# Fitting a minibinder to a Pseudomonas DUF1652 protein

How does a small helical protein grip a surface where charged and greasy groups lie side by side? The target, a DUF1652 domain-containing protein from Pseudomonas, presents arginines among leucines and alanines, bordered by loops bearing proline and glutamine. A binder must cover the nonpolar parts while leaving polar groups either water or a partner.

Target sequence: MLPPGLSALELRSIVEQAFLPQKCVCTLTSDQSLCVKLLNLQTDEVELFKADIPLDRVTSARERARLVLELRGQQPTAARETQARAG

Starting 93-residue binder: SPESESMRLLAKMQILLFQIQISDGEEAKKLYKELAPLAKEYFEKVEKNGLDKEDYRDMFMAAVSTAKWVSKNNVSKEAIQKAIDYHKRLLEQ

Backbone model:
């Protein structure tokens, strides 16, 4: 559930800003979940997509920081792993 | 709260790390000197307040990794400034 006094637009903005300077498009997919796209800064191609993120992963600063750590760890390594594991 | 205090220190360090990326050599050196005592204070407070050491170490390493990622990807000054402004707004609240 969205916290009282916080709109969906505000929550999306907070999440997208937490990933800066990385470009992030955040979309609420339900009252209780969101998805995140991390974009290539030069091409705008989606480099990482994560769906079904529960809102409690983004409602506090600590949880947002943890989410950012998790996804950035996947993105730099995941891009190399994807190339290395071609197939 | 102890968690909020530590998260404010992390935000300050993230701001410094980004400012280093858009600064010239003299200013960058000054900013690096400011970073060390903040990092020391951050980890000392994690220990003092019984916070999860592994979790807070991972968040610090993510901040450092983000700055390295910014350098590797030739992120524009404008994009870095937006990230700086975001963290500054968090501290001013």
């Amino acid at each position: 559930m969205l916290p009282p006094g916080l709109s969906a637009l505000e929550l999306r903005s907070i999440v997208e800003q937490a990933f800066l300077p990385q470009k992030c498009v955040c979309t609420l997919t339900s009252d209780q979940s969101l998805c995140v796209k991390l974009l290539n800064l030069q091409t705008d191609e989606v480099e990482l997509f994560k769906a079904d993120i529960p809102l409690d992963r983004v409602t506090s600063a600590r949880e947002r920081a943890r989410l950012v750590l998790e996804l950035r760890g996947q993105q730099p390594t995941a891009a190399r792993e994807t190339q290395a594991r071609a197939g | 709260s102890p968690e909020s205090e530590s998260m404010r220190l992390l935000a300050k360090m993230q701001i410094l790390l980004f400012q280093i990326q858009i600064s010239d050599g003299e200013e960058a050196k000054k900013l690096y000197k400011e970073l060390a005592p903040l990092a020391k204070e951050y980890f000392e407070k994690v220990e003092k307040n019984g916070l999860d050491k592994e979790d807070y170490r991972d968040m610090f390493m993510a901040a450092v990794s983000t700055a390295k990622w910014v350098s590797k990807n030739n992120v524009s000054k404008e994009a870095i400034q937006k990230a700086i402004d975001y963290h500054k707004r968090l501290l001013e609240q």

The binder's third helix supplies most of the starting interface. All structures and outcomes here are computed predictions, not laboratory measurements. Each mutant is made from, and compared with, the best design so far, called the incumbent.

## 1. Y56W

Binder Tyr56, in helix 3, only grazes target Arg62. What Y56W does to predicted binding is essentially nothing, and the incumbent stays. The larger ring rests against Arg62, but binder Val75 loses target Leu41, perhaps cancelling any gain.

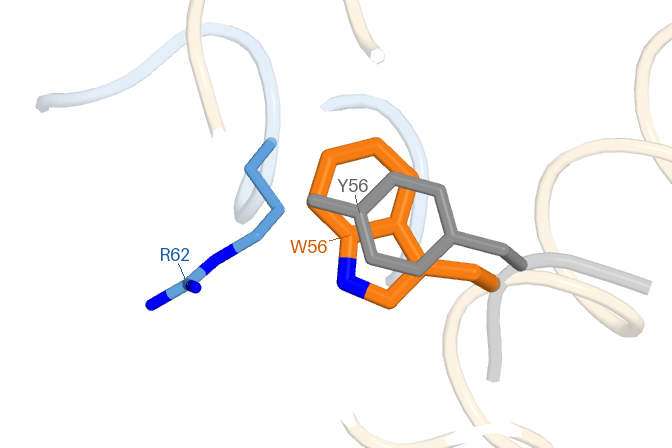
Y56W beside target Arg62, with the old side chain gray, the new one orange and target residues blue. Throughout, dashed lines are the polar contacts of just the one model drawn; the text goes by what most predictions agree on, which may be fewer bonds.

## 2. Y56D

The same tyrosine, at the edge of target Arg62, becomes an acid. Following Y56D, modelled binding is about the same, so tyrosine remains. Asp56 forms a salt bridge with Arg62, whose benefit may be offset by the cost of shedding water.

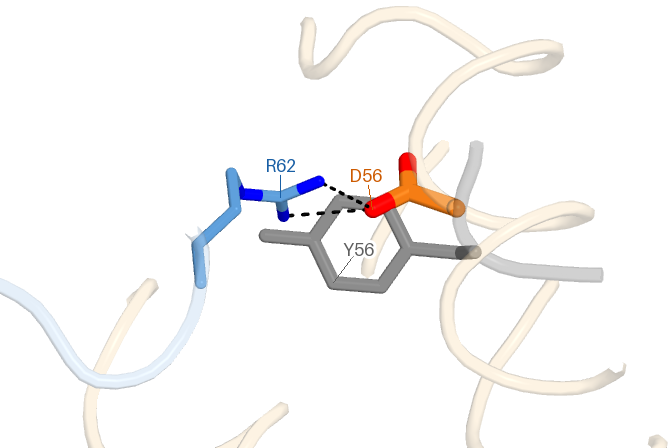
Y56D beside target Arg62.

## 3. D58M

Binder Asp58, in helix 3, lies against target Leu69. For D58M, predicted binding persists nearly unchanged, and the mutation is dropped. The binder shifts, methionine meets target Arg62 and Ala65, and binder Asp55 loses its salt bridge to target Arg66. Contacts appear to be traded rather than added.

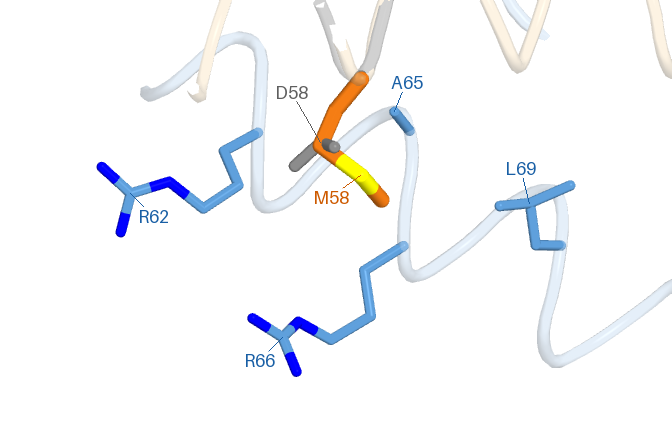
D58M with target Arg62, Ala65, Arg66 and Leu69, the old binder overlaid on the new pose.

## 4. A62L

Binder Ala62, in helix 3, also touches target Leu69. A62L does little to computed binding, and alanine stays. Leucine reaches target Ala65, Val68 and Leu69, but the binder moves and loses packing at Asp58, Thr66 and Val75. The extra bulk seems to fit at their expense.

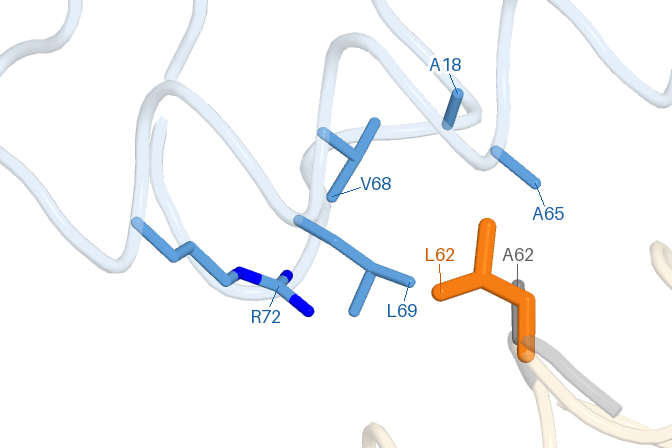
A62L with target Ala65, Val68, Leu69 and Arg72, the old binder overlaid on the new pose.

## 5. Y86F

Binder Tyr86, in helix 4, rests on target Gln17 and Ala18. Following Y86F, predicted binding is enhanced, giving a new incumbent. Phenylalanine retains Gln17, while binder Met59 and Ala62 gain target Ala61 and Val68, respectively. Removing the hydroxyl may let the binder settle more snugly.

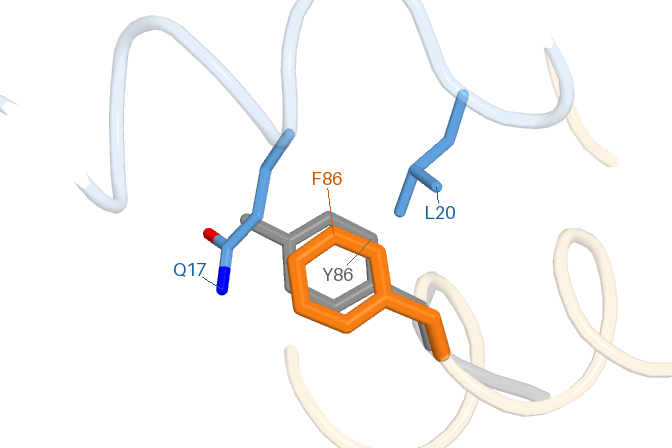
Y86F with target Gln17 and Leu20, the old binder overlaid on the new pose.

## 6. R57G+V70M

In binder helix 3, Arg57 sits near the like-charged target Arg80, and Val70 touches target Pro21. For this pair, predicted binding deteriorates sharply, and both are discarded. The binder can no longer be placed reliably. Methionine might crowd the proline, or glycine might loosen the helix; the two effects cannot be separated.

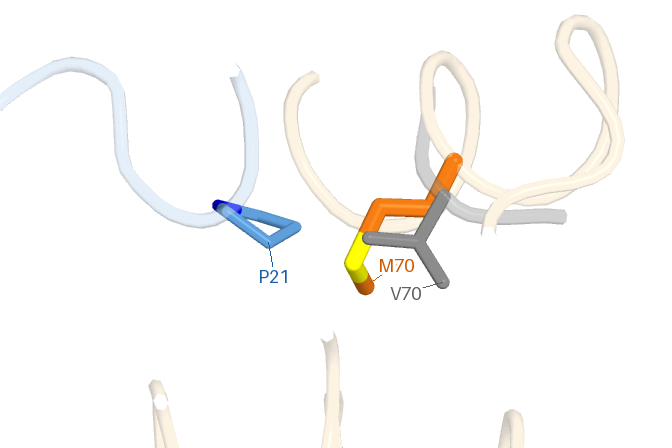
V70M beside target Pro21.

## 7. W69Y+H87Y

Binder Trp69, in helix 3, contacts target Gln22, Leu41 and Arg72; binder His87, in helix 4, has no consistent target partner. The pair improves modelled binding and is carried forward. Tyr69 keeps Gln22 and Arg72 but loses Leu41, Tyr87 likewise finds no lasting partner, and binder Arg57 gains target Thr77. These contacts do not show which mutation helps.

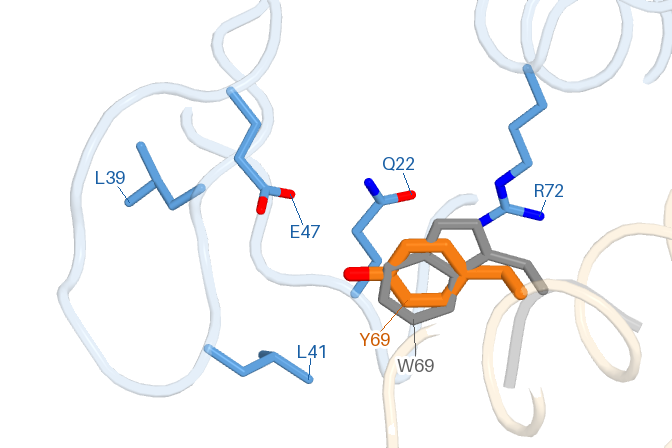
W69Y among target Gln22, Leu39, Leu41, Glu47 and Arg72.

## 8. F18W

Binder Phe18, in helix 1, lies against target Pro21. Following F18W, predicted binding is greatly reduced, so phenylalanine stays. Tryptophan still touches the proline, but binder Arg57 loses target Thr77, and binder Ser65 loses its hydrogen bond to target Gln74. The larger ring may disturb how helix 3 sits.

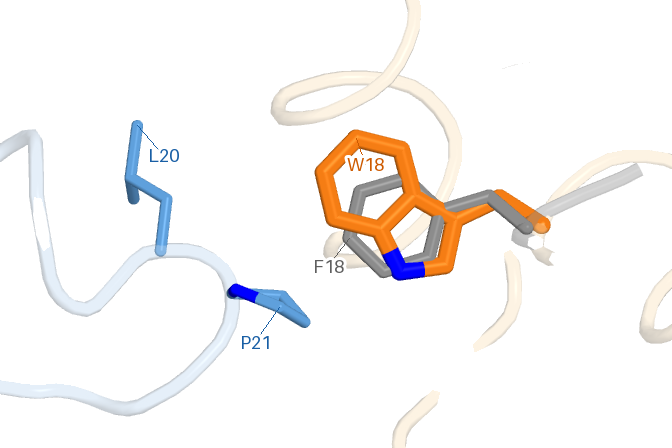
F18W with target Leu20 and Pro21, the old binder overlaid on the new pose.

## 9. S65V+Y69W

In binder helix 3, Ser65 hydrogen-bonds to target Gln74, and Tyr69 touches target Gln22 and Arg72. For this mutant, computed binding improves, and it becomes the incumbent. Valine meets target Leu69, Arg72 and Gln74, while tryptophan keeps the tyrosine's partners. Both offer more nonpolar surface, so either could be responsible.

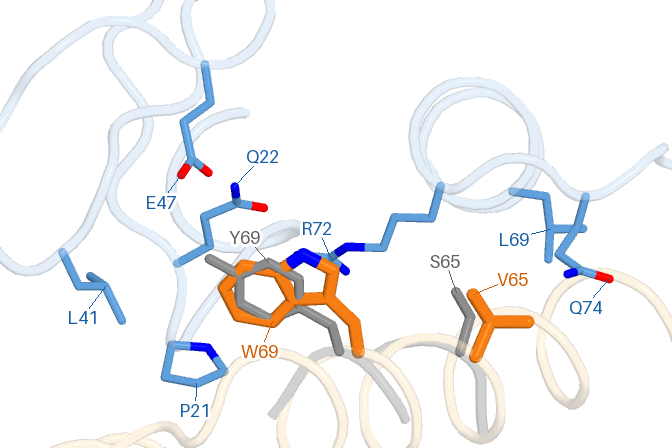
S65V+Y69W with target Pro21, Gln22, Leu41, Leu69, Arg72 and Gln74.

## 10. M7F+D55E

Binder Met7, in helix 1, touches target Ala61; binder Asp55, in helix 3, forms salt bridges with target Arg62 and Arg66. The pair reduces predicted binding severely and is rejected. Phe7 still touches Ala61, but Glu55 rests against Arg62 with neither bridge. The longer acid probably misplaces its charge, though phenylalanine may share the blame.

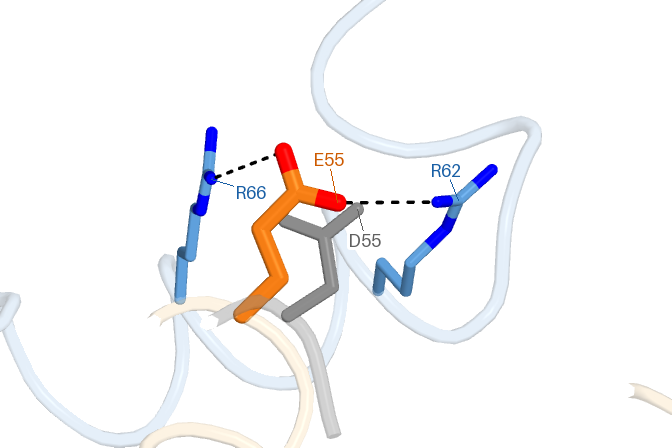
D55E with target Arg62 and Arg66.

## 11. T66Q

Binder Thr66, in helix 3, hydrogen-bonds to target Arg72. Following T66Q, modelled binding is much weaker, and threonine is retained. No dependable arrangement of the complex emerges. Glutamine can also form hydrogen bonds, but may be too long for this space.

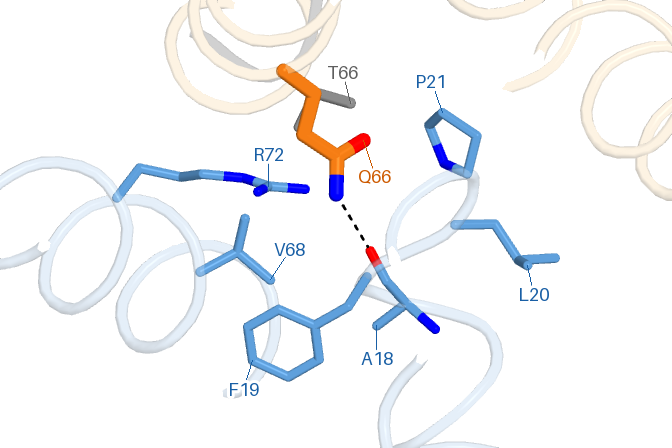
T66Q among target Ala18, Phe19, Leu20, Pro21, Val68 and Arg72.

## 12. V65S

Binder Val65 contacts target Leu69, Arg72 and Gln74. For the reversion to serine, predicted binding holds about level, and valine stays. Serine recovers the Gln74 hydrogen bond, apparently a fair exchange for the packing. This suggests that restoring Trp69 supplies most of the gain in mutant 9.

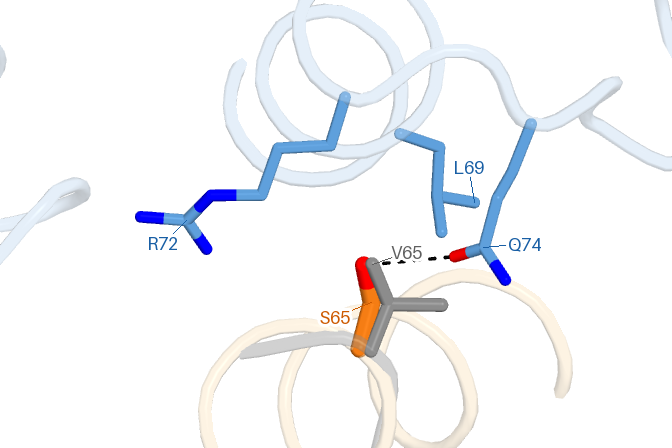
V65S with target Leu69, Arg72 and Gln74.

## 13. I20A

Binder Ile20, in helix 1, makes no persistent contact with the target. I20A does essentially nothing to computed binding and is not kept. Alanine makes none either, so the position probably lies outside the interface.

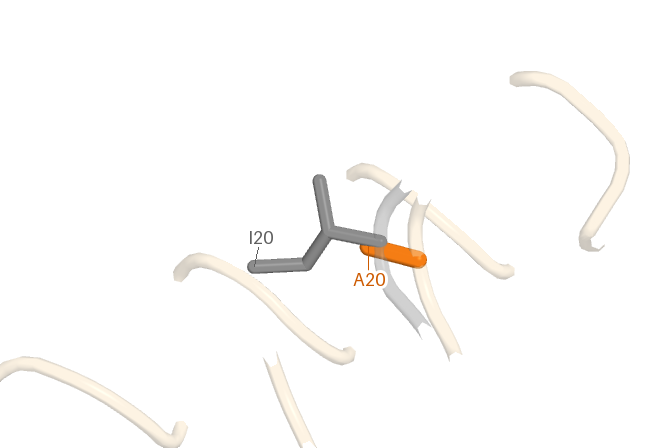
I20A, with no target residue near enough to draw.

## 14. W69Y+F86Y

Binder Trp69 touches target Gln22 and Arg72, while binder Phe86 touches target Gln17 and Leu20. Following the double mutation, predicted binding falls steeply, and the incumbent stands. Both tyrosines keep those partners, so contacts alone do not explain the fall. Mutant 5 points to a cost for Tyr86, and mutants 9 and 12 to one for Tyr69, but their shares here are unknown.

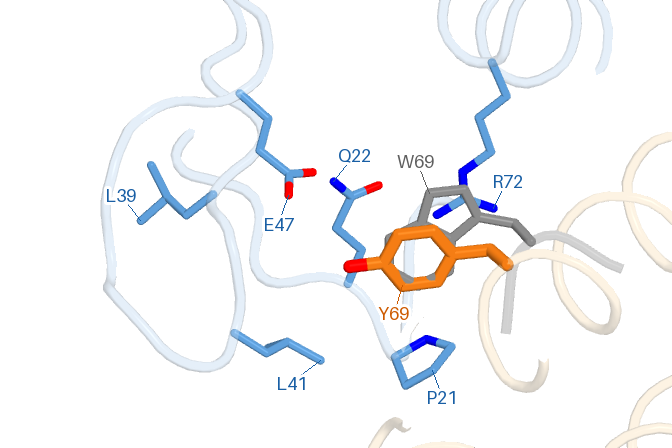
W69Y among target Pro21, Gln22, Leu39, Leu41, Glu47 and Arg72.

## 15. A62G

Binder Ala62 now nestles among target Ala65, Val68 and Leu69. For A62G, modelled binding deteriorates badly, and alanine stays. The binder's placement becomes uncertain. Since leucine is tolerated in mutant 4, the likely problem is losing nonpolar contact, helix stability or both.

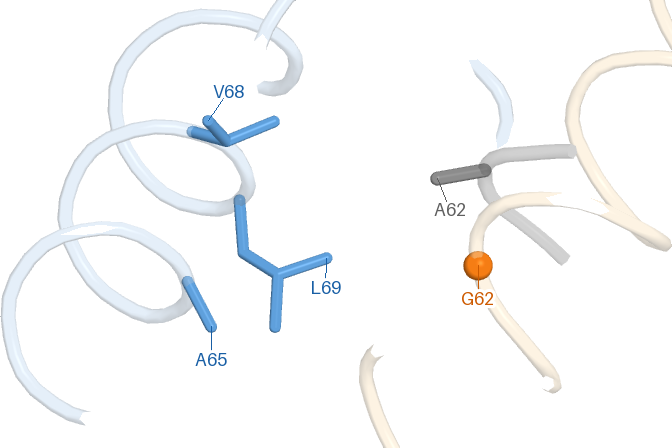
A62G with target Ala65, Val68 and Leu69.

## 16. F18M+D58N

Binder Phe18 touches target Pro21. Binder Asp58 now forms a salt bridge with target Arg66, hydrogen-bonds to target Thr77 and its backbone, and touches target Leu69 and Pro76. The pair greatly reduces predicted binding and is dropped.

The binder shifts; Met18 keeps Pro21, but Asn58 retains only Leu69. Losing the polar network is a plausible cause. However, D58M is tolerated in an earlier design lacking that network, and removing the ring at position 18 may also matter.

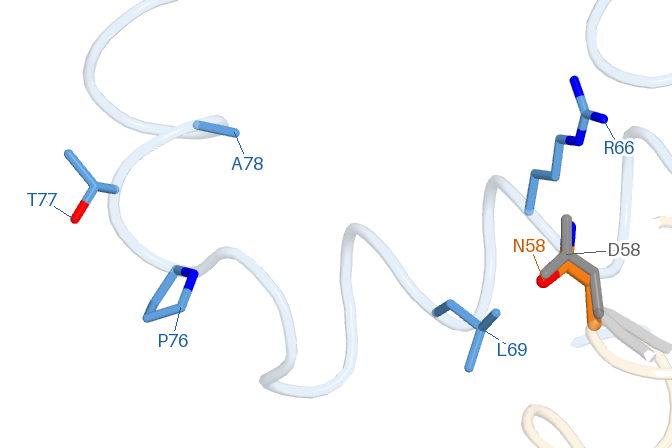
D58N with target Arg66, Leu69, Pro76, Thr77 and Ala78.

## 17. M61K

Binder Met61, in helix 3, leans on target Leu69. Following M61K, predicted binding is enhanced, and the mutant becomes the incumbent. Lysine keeps that contact and adds none, leaving the gain unexplained. Its carbon chain may cover the leucine while its charged tip stays in water.

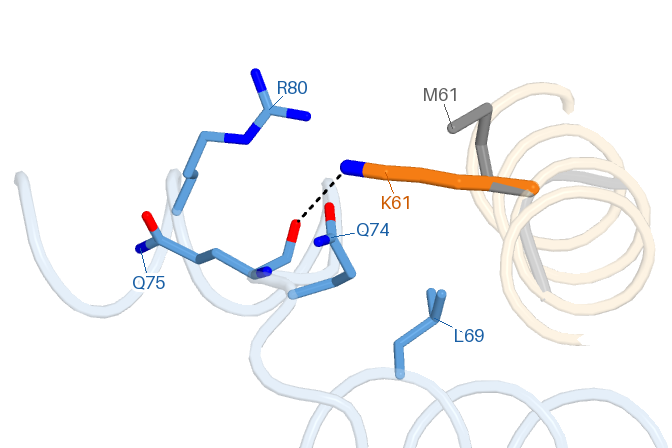
M61K with target Leu69, Gln74, Gln75 and Arg80.

## 18. E54K

Binder Glu54, in helix 3, touches target Thr77 and lies near another acid, target Glu81. For E54K, computed binding persists about unchanged, so glutamate stays. Lysine keeps Thr77 and forms a salt bridge with Glu81. Water may screen these charges enough that the reversal matters little.

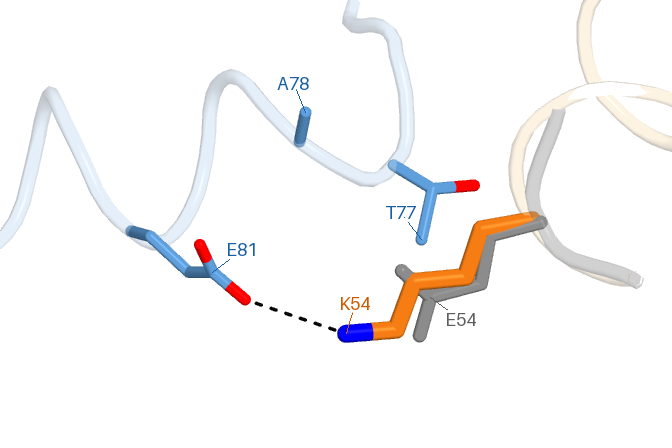
E54K with target Thr77, Ala78 and Glu81.

## What this target wants from a binder

The best design is mutant 17, which carries M61K+S65V+Y86F+H87Y and is predicted to bind far better than the start.

Final sequence: SPESESMRLLAKMQILLFQIQISDGEEAKKLYKELAPLAKEYFEKVEKNGLDKEDYRDMFKAAVVTAKWVSKNNVSKEAIQKAIDFYKRLLEQ

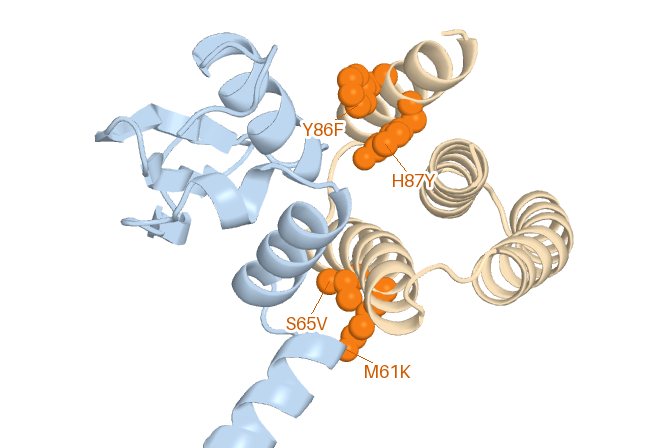
The final complex, with the target pale blue, the binder pale orange and side chains that differ from the start as orange spheres.

The predictions favor a helix 3 that matches the target's chemistry along its length. Short acids at binder positions 55 and 58 serve target Arg62, Arg66 and Thr77. Binder Met59 and Ala62 cover the nonpolar patch around target Ala65, with alanine sufficient at 62. Binder Thr66 and Trp69 engage target Arg72. Lysine is preferred to methionine at binder position 61, while 65 accepts valine or serine.

Around target Gln17, Leu20 and Pro21, the predictions favor phenylalanine at binder positions 18 and 86, with Val70 retained. Binder Tyr87 may help indirectly, but is never tested alone.

They disfavor glycine at binder position 62, glutamine at 66 and tryptophan at 18. Paired mutations also caution, less conclusively, against altering the two aspartates once their salt bridges form, or introducing Gly57 or Met70. New salt bridges from positions 54 and 56 bring no clear predicted gain.